# Designing a minibinder against CheD

The target is the chemotaxis protein CheD from Archangium sp.

Target sequence: MKPAGGMEREAPAEPRAFFVYPGQLAASAEPRYYTTILGTCVSVCLFDPHAGVGGLNHYLLPYGTELTGPRYGNVALARLLREVLGHGAHREHLRAKVFGGMTSSRPMALHQDLGGGNVALALEWLSAAGIPILARDVGGHRGRKLLFHNQDGAAWVKHL

Starting binder: MKYKFTKEQIKELLEDNKENFKEQVKYQGGRKKAIMSFLKGLGLKEEEAKVYLDEFLKTLEKE

Folding the sequences together gives this model.
């Protein structure tokens, strides 16, 4: 796996990690590794490295309502922000990393570009929120395996 | 805005993510949970999603 962002510490060989499934999110004030596998979906890692608080989401579609849950990016981003703040993160210290958003390699794909839409939402939402994006690994035609350490925001990516 | 996917679109999305789901075998809950979460994430109800899951798993086993 390759590091994503300014911290270049090595990934742990076999970390005990919490898997985040499509439509889920998680955050903690306890040091944790989170892992997920991303195709067309996007994961935003949101963290306060000063407080050692962070988490991530895994959303599938860009727009929905609060009643439809965190499978929609706008809901997932708002909820992740609430979760990290609720765990003791400070708004002014928040940083983000963005991963995923694979597009189909089919010449005549039947579905819309969900990956592109999901990436665009993350970038727009984080910019509007004033949250700096420290790293991104988005788009393309390959899936991703992500490992994220919530305490310091370290992230590692393997293209599948 | 509500998203609606045709049967063909759902099958195409599953196929486009096939290699990602195959990688899932290494994690608790495994491939079935990841595919089910993906299908429900597209807006499918449990019963409908299970039909797609069962059919898709059969295609993976033949490969």
């Amino acid at each position: 796996m390759k590091p994503a962002g300014g911290m270049e510490r090595e990934a742990p060989a076999e970390p005990r990690a919490f898997f985040v499934y499509p439509g889920q999110l998680a955050a903690s004030a306890e040091p944790r590794y989170y892992t997920t596998i991303l195709g067309t979906c996007v994961s935003v890692c949101l963290f306060d490295p000063h407080a050692g608080v962070g988490g991530l989401n895994h959303y599938l579609l860009p727009y929905g309502t609060e009643l439809t849950g965190p499978r929609y990016g706008n809901v997932a981003l708002a909820r992740l922000l609430r979760e990290v703040l609720g765990h003791g993160a400070h708004r002014e210290h928040l940083r983000a990393k963005v991963f995923g958003g694979m597009t189909s390699s089919r010449p005549m794909a039947l579905h819309q570009d969900l990956g592109g839409g999901n990436v665009a939402l993350a970038l727009e939402w984080l910019s509007a929120a004033g949250i700096p994006i420290l790293a991104r690994d988005v788009g393309g035609h390959r899936g991703r395996k992500l490992l994220f350490h919530n305490q310091d925001g370290a992230a590692w990516v393997k293209h599948l | 805005m509500k998203y609606k996917f045709t049967k063909e679109q759902i099958k195409e999305l599953l196929e486009d993510n096939k290699e990602n789901f195959k990688e899932q075998v290494k994690y608790q809950g495994g491939r079935k949970k990841a595919i089910m979460s993906f299908l429900k994430g597209l807006g499918l109800k449990e019963e409908e999603a299970k039909v797609y899951l069962d059919e898709f798993l059969k295609t993976l086993e033949k490969e």

All structures and outcomes here are computed predictions, not measurements.

## Trial 1. What does Leu13→Ile do?

Result: The design ranks higher and becomes the running best. Both side chains pack against the target's His111 and Leu114, so the branched isoleucine may simply seat the first helix better. Elsewhere, binder Asn17 gains a hydrogen bond to target Thr40.

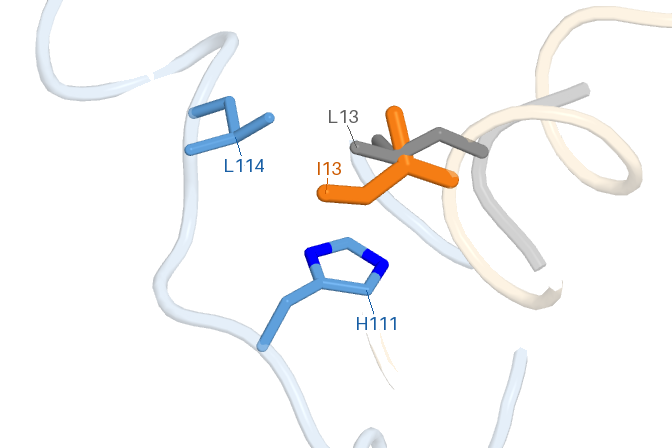
Leu13→Ile beside target His111 and Leu114, with the old side chain gray, the new one orange and target residues blue. Dashes in these pictures mark polar contacts in a single prediction; the description keeps to bonds found in a majority of the models.

## Trial 2. How do Glu12→Asp and Tyr27→Phe fare?

Result: The pair ranks lower. The shorter Asp12 keeps the salt bridge to target Arg106 but no longer reaches Ala109. Phe27, lacking a hydroxyl, loses the hydrogen bond to target Lys145. Either loss could matter.

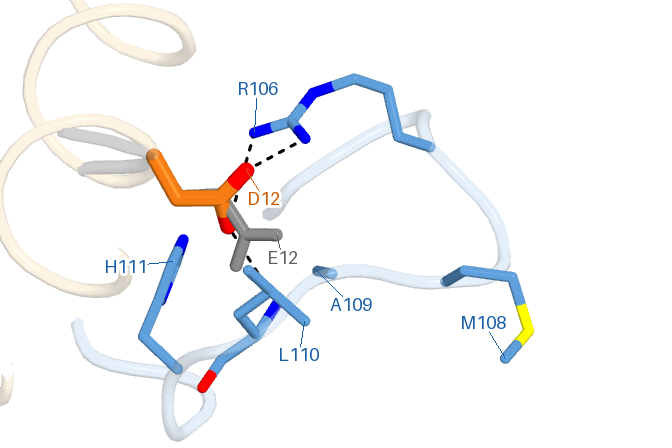
Glu12→Asp near target Arg106, Ala109, Leu110 and His111.

## Trial 3. What follows from Glu15→Gly and Gly41→Leu?

Result: The modelled interface deteriorates. Leu41, in the second helix, trades a backbone hydrogen bond to target Tyr72 for packing against Pro22, Leu60 and Arg71. Glu15 only grazed the target, but glycine there may destabilize the first helix.

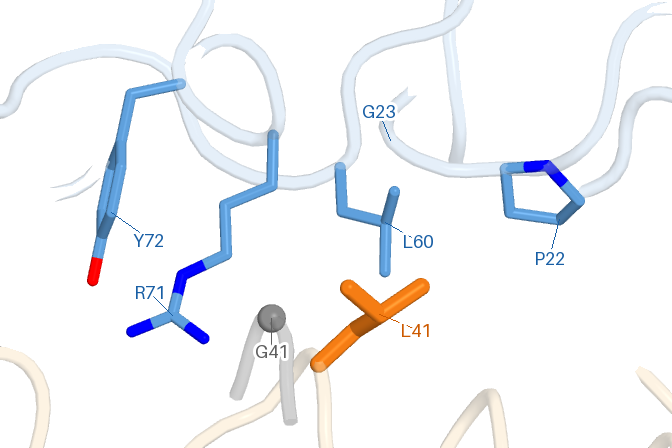
Gly41→Leu among target Pro22, Leu60, Arg71 and Tyr72.

## Trial 4. What about Lys33→Met with Ala34→Ile?

Result: The predicted loss is large. Met33 still lies against target Tyr21, but Ile34 loses alanine's close fit with Tyr21 and Pro22. Binder Ser37 also loses hydrogen bonds, suggesting that added bulk displaces the second helix.

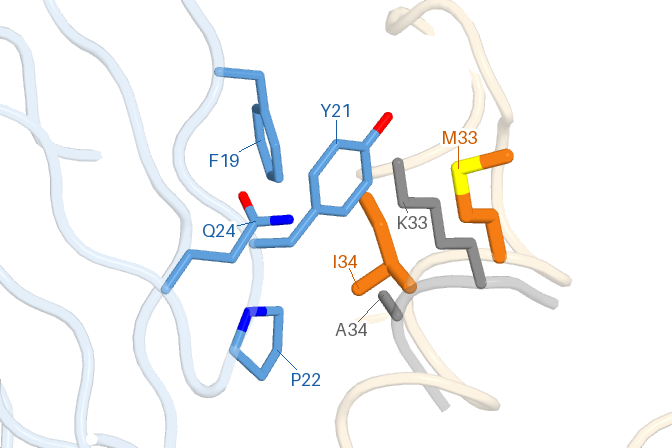
Lys33→Met and Ala34→Ile near target Tyr21 and Pro22.

## Trial 5. What happens with Asn17→Leu and Gly29→Met?

Result: The design ranks far lower, and its placement on the target becomes uncertain. Leucine cannot reproduce Asn17's hydrogen bonds to target Thr40. Gly29 had no lasting target contact, though its flexibility may help the loop between the helices turn.

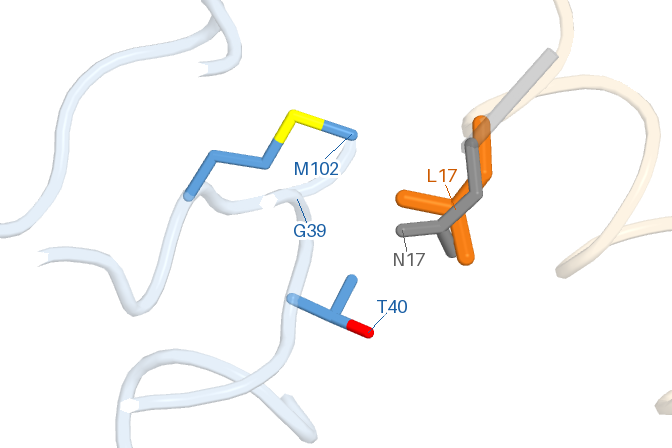
Asn17→Leu, overlaid on the earlier design's pose, near target Gly39, Thr40 and Met102.

## Trial 6. How do Ile13→Gln and Asn20→Phe compare?

Result: A large predicted loss leaves no reliable binding pose. Glutamine puts a polar group where isoleucine met target His111 and Leu114. Asn20 only skimmed the surface around target Gly39 and Gly143, where a rigid ring may not fit.

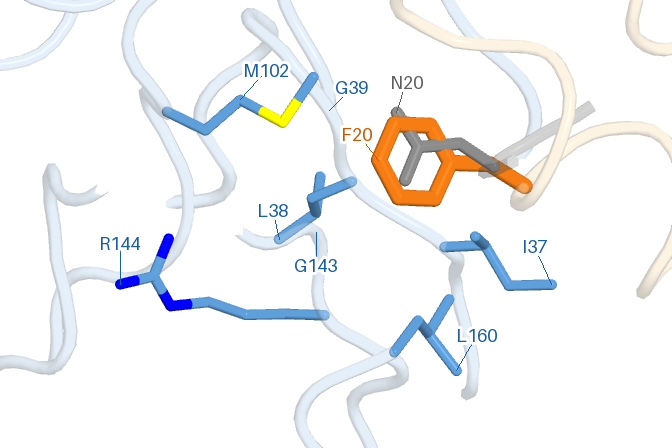
Asn20→Phe near target Ile37, Gly39, Met102 and Gly143.

## Trial 7. What comes of Gln9→Tyr and Glu19→Gln?

Result: The modelled interface deteriorates sharply. Tyr9 packs against target Leu114, giving up glutamine's hydrogen bond to the Leu110 backbone, and binder Glu12 loses its hold on Leu110 too. Position 19 remains peripheral, making Tyr9 the likelier cause.

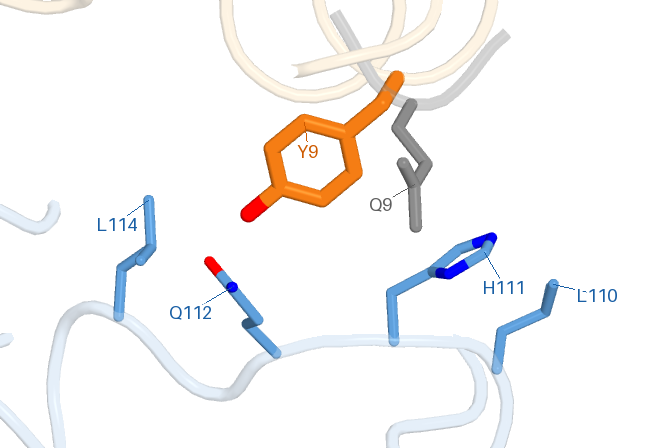
Gln9→Tyr near target Leu110, His111 and Leu114.

## Trial 8. Where do Ile13→Val and Lys33→Glu lead?

Result: This variant ranks lower. Val13 retains its contacts with target His111 and Leu114, though with one carbon fewer. Glu33 loses contact with target Tyr21, whose ring may prefer lysine's long, positively charged side chain.

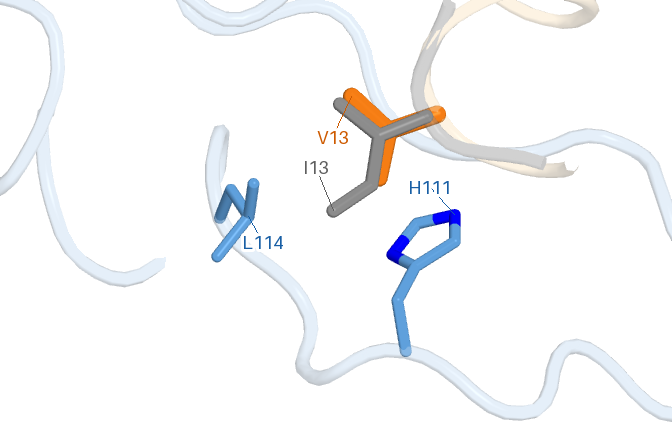
Ile13→Val beside target His111 and Leu114.

## Trial 9. What does Tyr27→Lys change?

Result: This is a predicted loss. From the binder's loop, tyrosine packed against target Phe19, Thr35, Ile37 and Lys145, also hydrogen-bonding to the last. Lysine keeps none of this, probably because it lacks a ring and is repelled by Lys145.

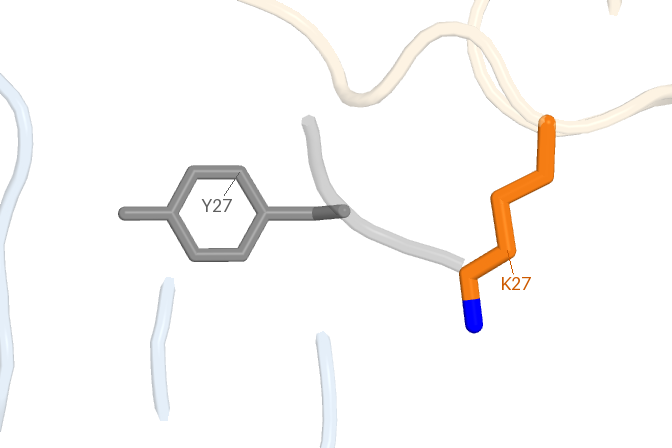
Tyr27→Lys, with the old binder overlaid on the new pose and no target residue close enough to draw.

## Trial 10. What is the effect of Glu23→Ile and Phe38→Gln?

Result: The pair ranks much lower. Ile23 preserves packing against target Ile37 and Leu160. Gln38 still meets target Leu60 but loses Cys41, suggesting that this nonpolar patch needs the phenyl ring.

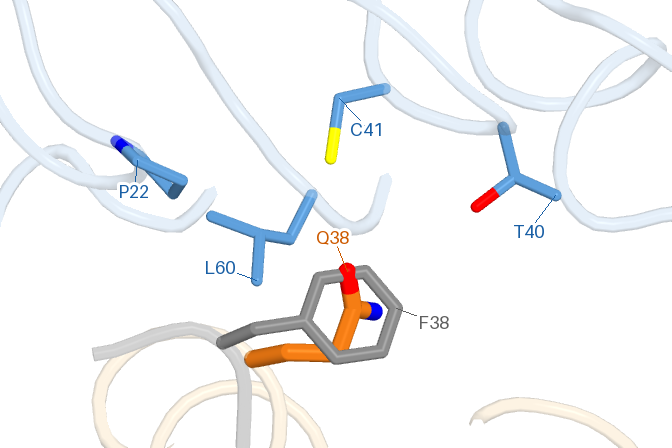
Phe38→Gln near target Cys41 and Leu60.

## Trial 11. How do Glu23→Arg and Gly30→Arg perform?

Result: The modelled interface deteriorates. Arg30 adds contacts with target Phe19 and Tyr21, but Arg23 loses target Ile37. Binder Tyr27 also loses its hydrogen bond to target Lys145, perhaps disturbed by the new positive charge nearby.

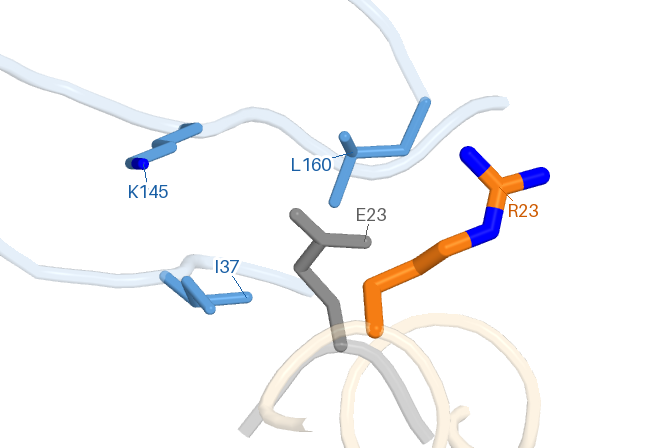
Glu23→Arg near target Ile37, Lys145 and Leu160.

## Trial 12. What about Tyr3→Lys with Gly41→Lys?

Result: The outcome is a large predicted loss. Lys3 abandons tyrosine's packing against target Leu61, Tyr63 and Tyr72. Lys41 contacts target Pro22 and Arg71 but, like leucine, loses the backbone hydrogen bond to Tyr72. Both mutations may contribute.

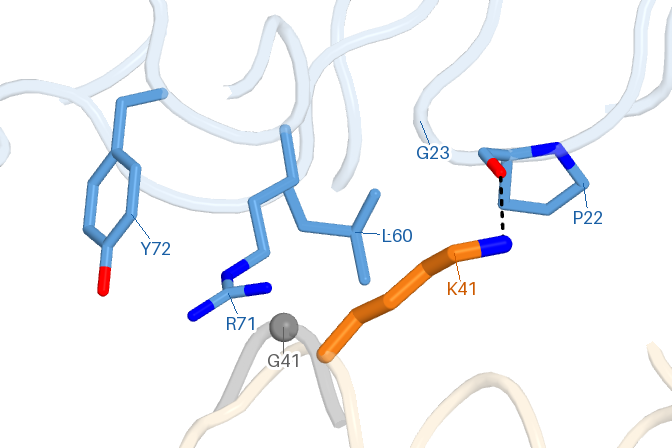
Gly41→Lys near target Pro22, Arg71 and Tyr72.

## Trial 13. What does Gly30→Gln do?

Result: It ranks lower. Glutamine packs against target Tyr21, which glycine only brushed, so the contacts do not explain the loss. Since the arginine variant also ranks lower, the start of the second helix may favor glycine's backbone freedom.

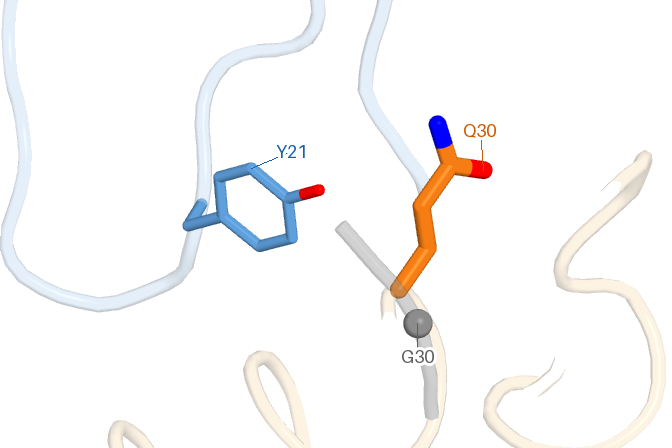
Gly30→Gln beside target Tyr21.

## Trial 14. How do Glu12→Val and Glu23→Leu fare?

Result: The modelled interface deteriorates greatly. Val12 touches target Arg106 and Ala109 but cannot form glutamate's salt bridge or its hydrogen bonds to Leu110 and His111. Leu23 loses target Ile37. The broken polar network probably matters more.

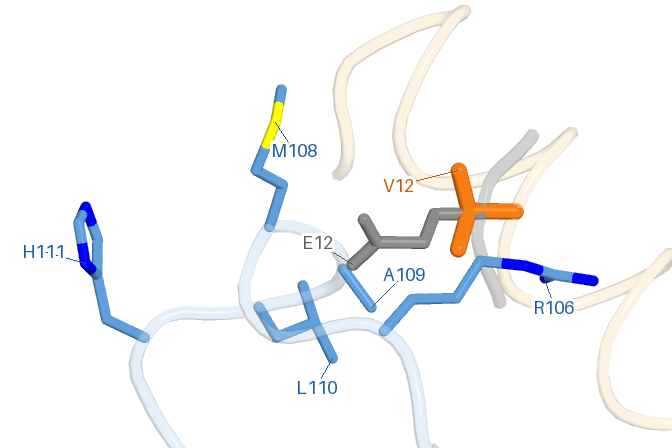
Glu12→Val near target Arg106, Ala109, Leu110 and His111.

## Trial 15. What follows from Asn20→Glu and Gln24→Met?

Result: The pair brings a predicted gain and becomes the running best. Reaching farther than asparagine, Glu20 packs against target Ile37, Gly39 and Gly143 and hydrogen-bonds to the Gly143 backbone. Met24 keeps target Phe19 and adds Ile37, a plausible match of nonpolar surfaces. Their separate contributions are unknown.

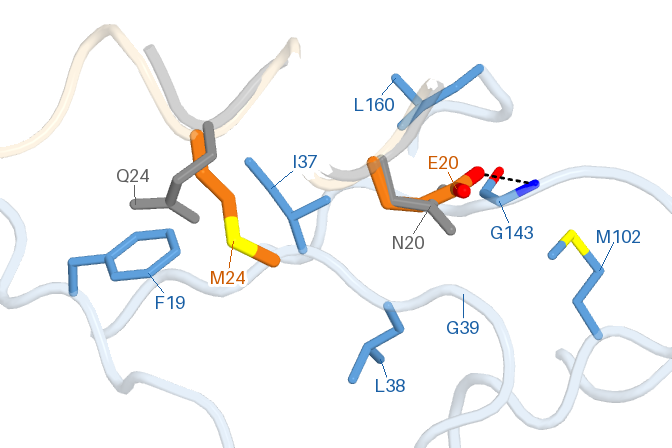
Asn20→Glu and Gln24→Met near target Phe19, Ile37, Gly39 and Gly143.

## Trial 16. What happens with Val25→Ile and Gln28→Pro?

Result: The modelled interface improves, and both mutations join the running best. Position 25 makes no lasting target contact either way. Pro28 keeps the backbone hydrogen bond to target Tyr21, against which binder Tyr27 now packs. Proline may stiffen the loop or isoleucine steady the fold.

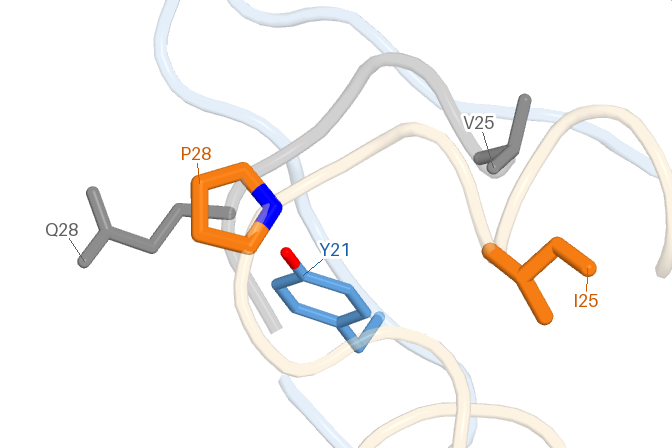
Val25→Ile and Gln28→Pro with target Tyr21.

## Trial 17. What comes of Glu12→Trp and Gly41→Ile?

Result: The variant ranks far lower, leaving the running best unchanged. Trp12 replaces glutamate's polar network with packing against target Arg106 alone. Ile41 meets target Pro22, Leu60, Leu61 and Arg71, but again the backbone hydrogen bond to Tyr72 disappears.

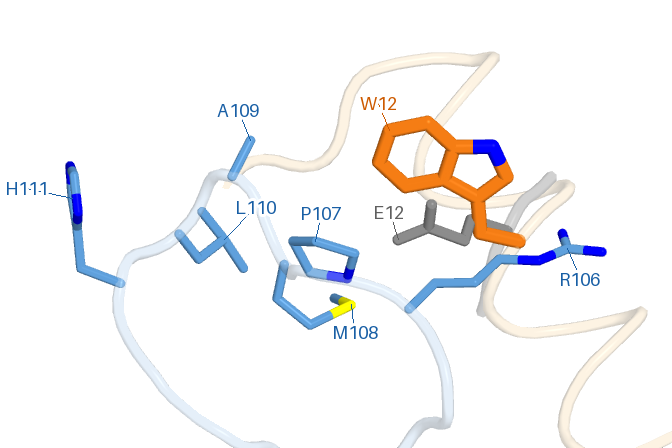
Glu12→Trp near target Arg106, Leu110 and His111.

## The final design

The best design comes from trial 16 and carries Leu13→Ile, Asn20→Glu, Gln24→Met, Val25→Ile and Gln28→Pro. It ranks far higher than the start, with a confidently predicted interface.

Final binder: MKYKFTKEQIKEILEDNKEEFKEMIKYPGGRKKAIMSFLKGLGLKEEEAKVYLDEFLKTLEKE

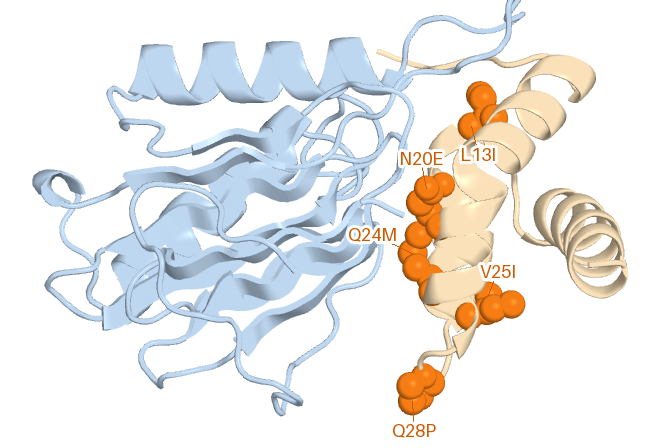
The final complex, with the target pale blue, the binder pale orange and side chains that differ from the start shown as orange spheres.

## What this target wants

Along the binder's first helix, the predictions favor polar anchors: Gln9, Glu12 and Asp16 against the target loop from Ser104 to His111, Asn17 against target Thr40, and Glu20 against target Gly143. Among them sit nonpolar side chains, with Ile13 on target His111 and Leu114, and Met24 on target Phe19, Pro22 and Ile37.

They also favor aromatic rings: binder Tyr3 at target Leu61, Tyr63 and Tyr72, binder Tyr27 at target Phe19, Tyr21 and Lys145, and binder Phe38 at target Cys41 and Leu60. The binder's loop accommodates Pro28, while its second helix does best with Lys33 on target Tyr21 and small residues at 30, 34 and 41.

The predictions argue against shortening Glu12, making the polar anchors hydrophobic, removing the rings or enlarging the small residues, even when that adds contacts. Most of this evidence comes from paired mutations; only positions 13, 27 and 30 are tested alone.